# Side-chain chemistry at a nanobody interface with an Fe(2+)-trafficking protein

The site considered here, on an Fe(2+)-trafficking protein from Acidobacteriota, mixed greasy helical surfaces and proline-containing loops with polar side chains and exposed backbone. A nanobody therefore had to cover hydrocarbon without burying polar groups unpaired. All structures were computed, and every verdict on binding came from a prediction of the interface rather than a measurement.

Target: MEDIGCSRCGVAPFTRLERAPLPGPVGEKVRERVCPACWREWLGMQVRVINEYRLVPAEPQQYEYLLAQMKAFLNLKDD

Starting nanobody: QVQLVESGGGLVQAGGSLRLSCAASGITSGIYLMAWYRQDPGKQRALVARINSRGDTIYDDSVKGRFTISRDNAKNTVHLQMNSLKPEDTAVYYCNAYDLGYMAFYWGQGTQVTVSS

The predicted pose of the binder on its target:
Amino acid sequence: MEDIGCSRCGVAPFTRLERAPLPGPVGEKVRERVCPACWREWLGMQVRVINEYRLVPAEPQQYEYLLAQMKAFLNLKDD
Amino acid sequence: QVQLVESGGGLVQAGGSLRLSCAASGITSGIYLMAWYRQDPGKQRALVARINSRGDTIYDDSVKGRFTISRDNAKNTVHLQMNSLKPEDTAVYYCNAYDLGYMAFYWGQGTQVTVSS
Repeated sequence: MEDIGCSRCGVAPFTRLERAPLPGPVGEKVRERVCPACWREWLGMQVRVINEYRLVPAEPQQYEYLLAQMKAFLNLKDD
Repeated sequence: QVQLVESGGGLVQAGGSLRLSCAASGITSGIYLMAWYRQDPGKQRALVARINSRGDTIYDDSVKGRFTISRDNAKNTVHLQMNSLKPEDTAVYYCNAYDLGYMAFYWGQGTQVTVSS
């Protein structure tokens, strides 16, 4: 098995999320590269980020900030 | 996969009160933030109030002391109590919800609030 490990924790192999959790290429990358446990860790971290920075994600710049935090937390690189 | 339905808008005289309600249905378990926005003709939507699932609130300065956002997590509803209404509060009011699990936000269809002088 040459399955690449989870981008954040390195576990291999891992069962992928049933479907991409976000639309578009970033969601496909999360489904491909991130194990469900690390995705759940991001959900907890997301709450902390939203509260700490008092985010209103419907604002486009604040949404982009939140996406950047997700990518850093999950160790997702641009291809 | 989340639908938001607003109610409670209408016509009211200045100084009056209205209570807006918004019910969320569908897959609602990941909804963390609920909010009210409003839109004047020809302008962008603007935040009126936001509430998280723990009850922490943010208000626009123009409505502080007059409007109160509240939330019933069990029923997935959010309310906006609008007191001491002014003609400047006339707008379409939109419900908004943010789902953590999908990093997605949803909008209701809007409800008109008209405050006559």

Numbering is sequential along each chain, not by an antibody scheme. Each mutant was made from, and compared with, the best design so far, called the parent. Substitutions always refer to the nanobody.

## 1. Four changes in CDR3

The first mutant combined Y98→W, L100→Y, M103→Q and F105→I. Y98 and the L100 backbone had hydrogen-bonded to target Q46, F105 lay on target P57 and A58, and M103 sat among target L22, W42, L66, L67 and M70. Predicted binding was far weaker. No reliable pose emerged, although a polar glutamine plausibly suited the greasy surroundings of position 103 poorly.

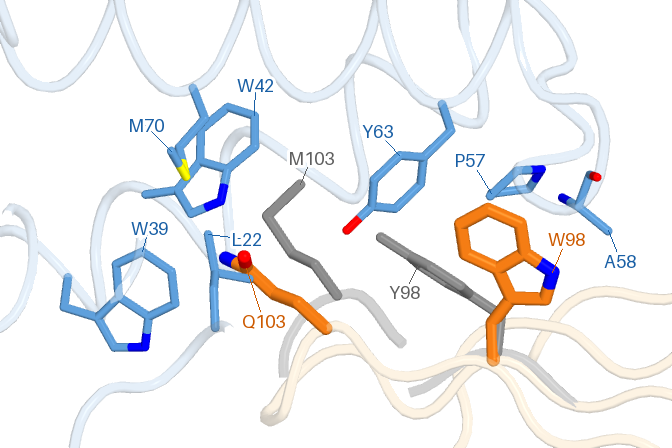
M103→Q and Y98→W laid onto the parent's pose near target W42, P57 and M70, with old side chains gray, new ones orange and target residues blue. These views use one predicted model apiece and draw its polar contacts as dashes; the text counts only contacts that most of the models share.

## 2. An aromatic gained, a hydroxyl removed

R54→Y replaced a CDR2 residue with no steady contact, while Y98→F removed the hydroxyl from a ring resting on target I50, P57 and L66. Computed binding went down sharply. Y54 reached target V47, and F98 kept its packing but lost the hydrogen bond to target Q46. That loss may have mattered in this parent, but neither substitution was isolated.

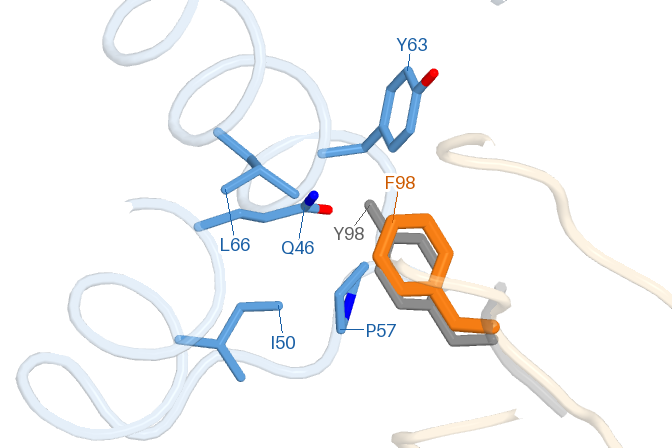
Y98→F beside target Q46, I50, P57, Y63 and L66.

## 3. Positions 96 and 103

N96→L altered a residue that only grazed target A58, and M103→Y replaced the methionine nestled against target L22, W42 and M70. The mutant came out far behind in the prediction. Its placement was uncertain; a rigid ring may not have fitted where a flexible chain had.

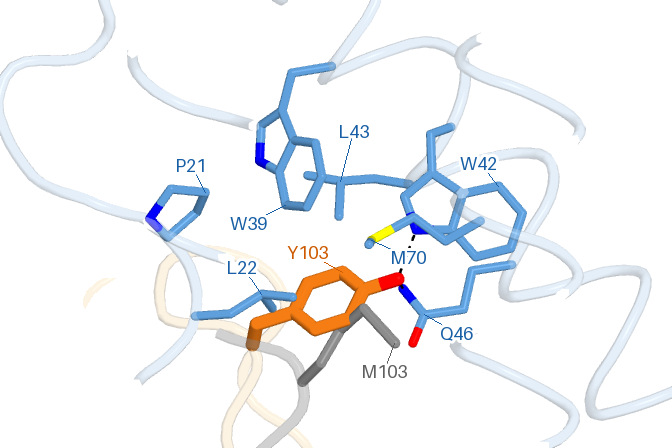
M103→Y near target L22, W39, W42 and M70.

## 4. Three CDR3 aromatics

Y98→R, Y102→G and F105→L removed rings that had touched target I50, P21 and P57, respectively, among other residues. Predicted binding was much weaker, with no dependable pose. Losing so much flat surface while placing a charge against hydrocarbon was a likely cause.

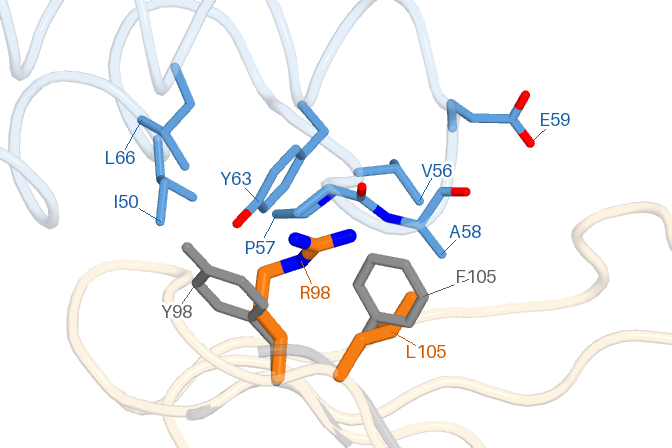
Y98→R and F105→L laid onto the parent's pose near target I50, P57, A58 and L66.

## 5. Across all three loops

This mutant carried Y32→S, R50→K, N52→D and F105→H. Y32 and N52 had hydrogen-bonded to target N51, R50 had bonded to the target L55 backbone, and F105 had covered target P57 and A58. Computed binding went down. K50 preserved the backbone bond, but S32 lost contact, D52 merely brushed target N51, and H105 retained only target A58. These combined losses probably contributed.

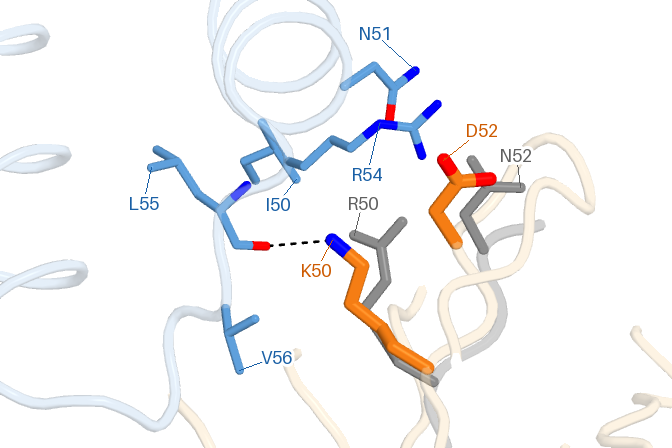
R50→K and N52→D near target N51, R54, L55 and V56.

## 6. Positions 98 and 105

Y98→S and F105→G stripped away two rings that both lay against target P57. The prediction put this mutant far behind the parent. No trustworthy pose was found, perhaps because such small residues left the proline uncovered.

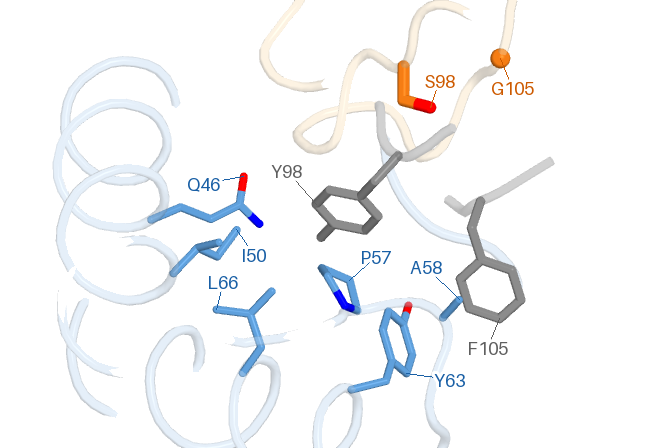
Y98→S and F105→G near target Q46, I50, P57 and A58.

## 7. An acid within CDR3

Y98→D, L100→Y, M103→L and F105→G changed the residues spanning target Q46, V47, W42 and P57. Computed binding fell steeply, and the complex could not be modelled with confidence. Burying an aspartate beside target I50 and L66 would be costly, though any of the four substitutions could have contributed.

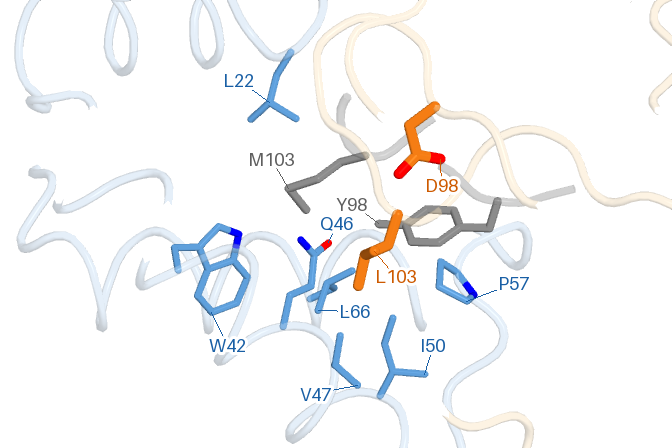
M103→L and Y98→D near target L22, W42, I50 and L66.

## 8. Moving a glycine

L33→G removed CDR1 packing on target I50 and P57, while G101→I enlarged a residue that skimmed target P21, W39 and L43. Predicted binding was essentially unchanged, and the parent was kept. G33 lost contact and I101 gained little, but framework Y37 reached target A58. Either the leucine contributed little or other changes compensated.

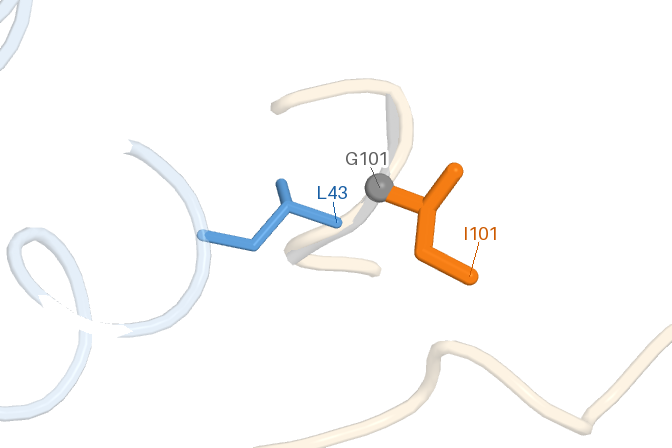
G101→I beside target L43.

## 9. Three peripheral positions and F105

I31→E, S53→L and R54→Y changed residues without steady contacts, and F105→N replaced the ring on target P57 and A58. The mutant came out ahead in the prediction and became the parent. N105 hydrogen-bonded to the target P57 backbone, Y54 packed on target V47, and nanobody D56 formed a salt bridge with target R54. Framework Y37 also met target A58 and E59. Together, these gains apparently outweighed the loss of Y32's contacts.

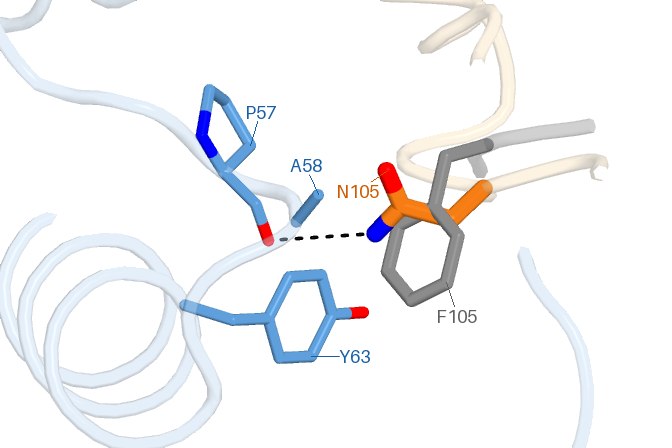
F105→N beside target P57, A58 and Y63.

## 10. Positions 58 and 98

I58→L altered a residue packed on target R54. Y98→F again removed the hydroxyl bonded to target Q46, this time from a ring lying on target P57, Y63 and L66. Predicted binding was stronger, and both substitutions were carried forward. F98 kept that packing and M103 gained target Q46, although L58 touched only lightly and the salt bridge disappeared. The contrast with mutant 2 suggested that the hydroxyl's value depended on the surrounding sequence.

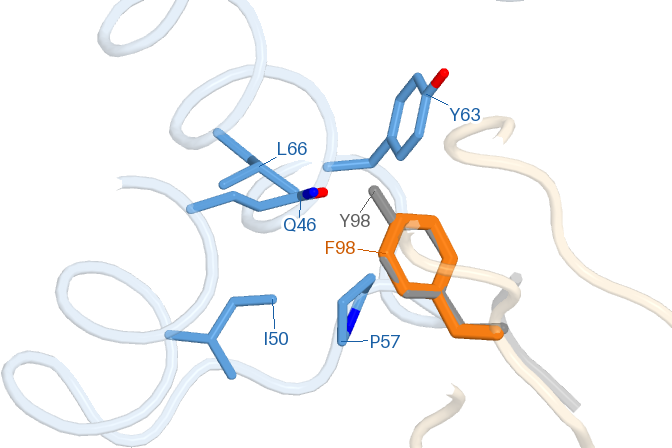
Y98→F among target Q46, I50, P57, Y63 and L66.

## 11. A stretch of CDR1

Y32→R, L33→I and M34→D changed consecutive residues, of which only L33 had steady contacts, with target I50 and P57. Computed binding went up, making this mutant the parent. I33 touched the same pair, and neither new charge engaged the target, so the contacts did not explain the gain.

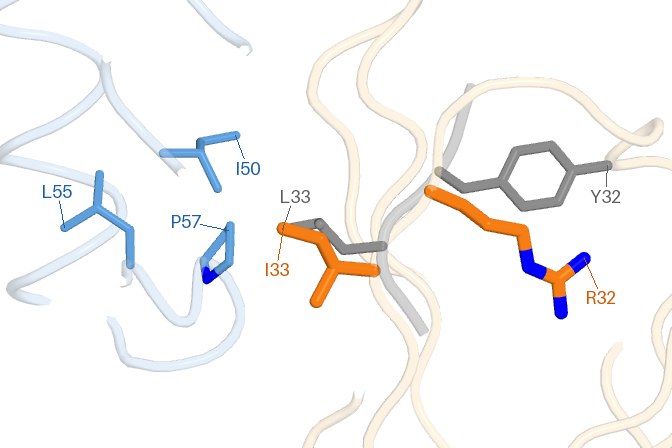
L33→I and Y32→R near target I50, L55 and P57.

## 12. Positions 31 and 98

E31→R reversed a charge at the fringe of target V47, and F98→S removed the ring on target P57, Y63 and L66. Predicted binding was far weaker, and no convincing pose remained. As in mutant 6, serine was probably too small and polar for this patch.

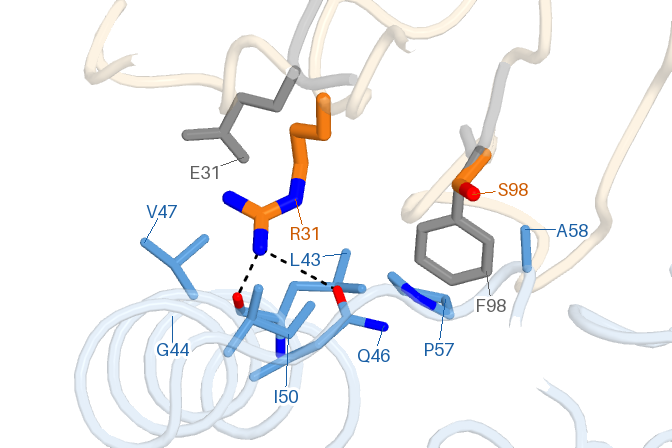
F98→S and E31→R near target Q46, V47, I50 and P57.

## 13. Redistributing tyrosines

Y54→V and Y102→R replaced rings lying on target V47 and N51 and on target P21, L22 and P23, respectively. F98→Y restored the hydroxyl to the ring on target P57. This mutant came out behind in the prediction. Y98 regained its bond to target Q46, but V54 and R102 made only glancing contact, suggesting that the bond could not repay the lost packing.

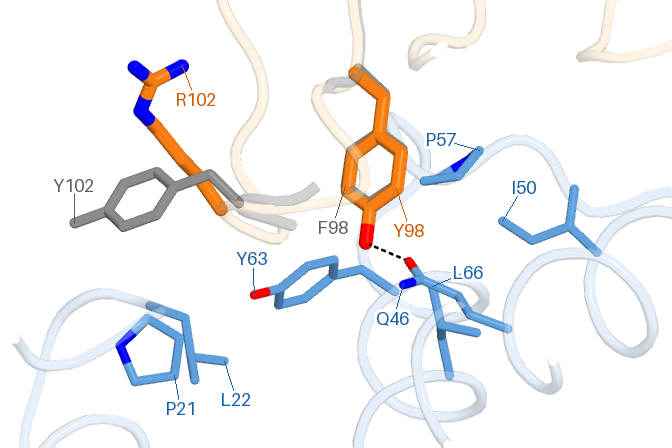
F98→Y and Y102→R near target P21, L22, Q46 and P57.

## 14. The latter half of CDR3

Y102→V, M103→F and N105→L altered the ring on target P21, the methionine against target W42, and the amide bonded to target P57. Computed binding dropped heavily. Without a reliable pose the cause stayed uncertain, but leucine could not make the side-chain hydrogen bond, and phenylalanine may have fitted poorly at 103.

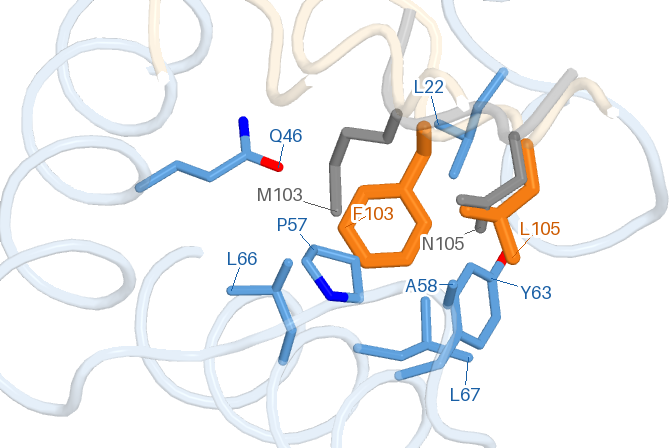
M103→F and N105→L near target L22, P57, A58 and L66.

## 15. Two asparagines and a tyrosine

N52→Y enlarged a residue grazing target N51, Y102→H changed the ring on target P21–P23, and N105→D charged the partner of the target P57 backbone. The mutant finished far behind in the prediction, with its position unresolved. One possible reason was that aspartate, unlike asparagine, cannot donate a hydrogen bond to a carbonyl.

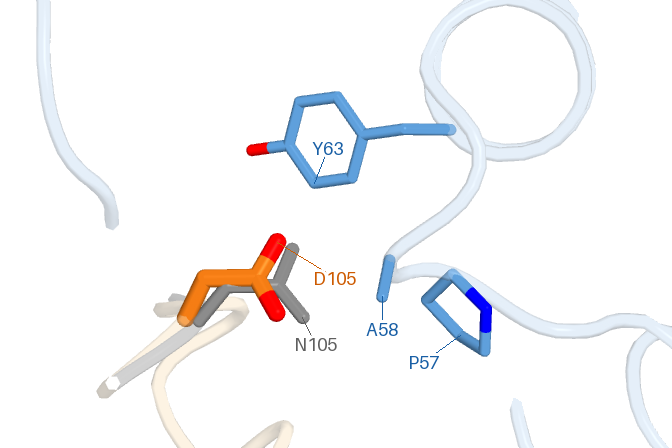
N105→D laid onto the parent's pose beside target P57, A58 and Y63.

## 16. Aromatics at 50 and 105

R50→W replaced an arginine resting on target V56, and N105→Y replaced the amide bonded to target P57. Predicted binding was much weaker. Yet W50 kept its contact and bonded to the target L55 backbone, while Y105 packed on target P57, A58 and Y63. The lost asparagine bond may have mattered, but the contacts did not fully explain the decline.

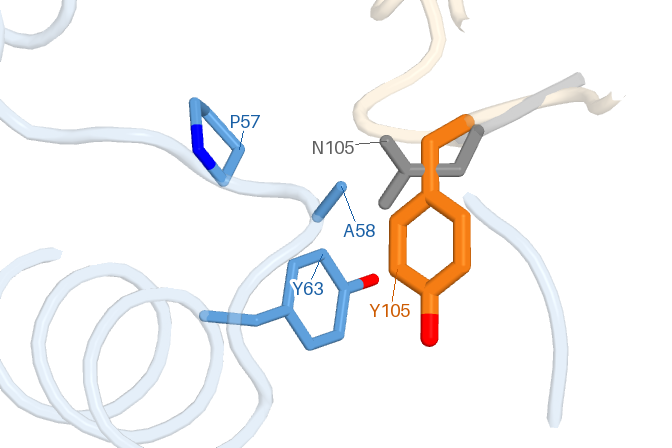
N105→Y against target P57, A58 and Y63.

## The resulting design

Mutant 11 was the best overall, retaining the substitutions of mutants 9 and 10. Its interface was modelled with confidence, and its predicted binding was far stronger than the starting nanobody's.

Final nanobody: QVQLVESGGGLVQAGGSLRLSCAASGITSGERIDAWYRQDPGKQRALVARINLYGDTLYDDSVKGRFTISRDNAKNTVHLQMNSLKPEDTAVYYCNAFDLGYMANYWGQGTQVTVSS

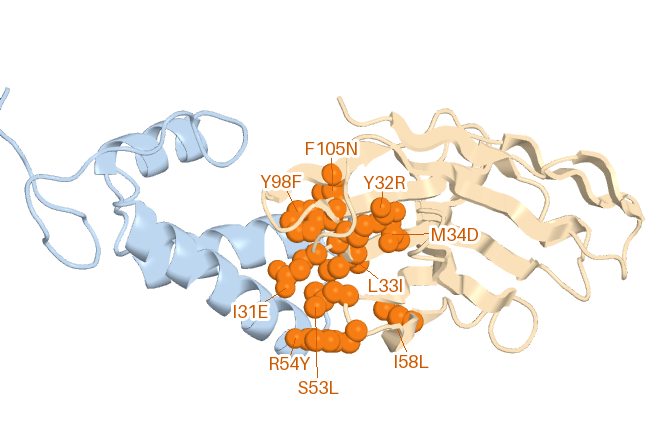
The final complex, with the target pale blue, the nanobody pale orange and side chains differing from the start as orange spheres.

Because substitutions always came in groups, individual preferences remained inferences. The predictions favored an interface carried by CDR3: a phenyl ring at 98 over target P57, Y63 and L66; leucine at 100, its backbone bonded to target Q46; tyrosine at 102 along target P21–P23; and flexible methionine at 103 among target L22, W42, L66 and M70. They also favored a small hydrogen-bond donor at 105 for the target P57 backbone, supported by Y54 on target V47 and framework Y37 and W107 on target A58.

The changes to avoid, on these predictions, were small, charged or oversized residues at 98, the tested replacements for M103 and Y102, and trading N105 for an acid or a bulkier side chain.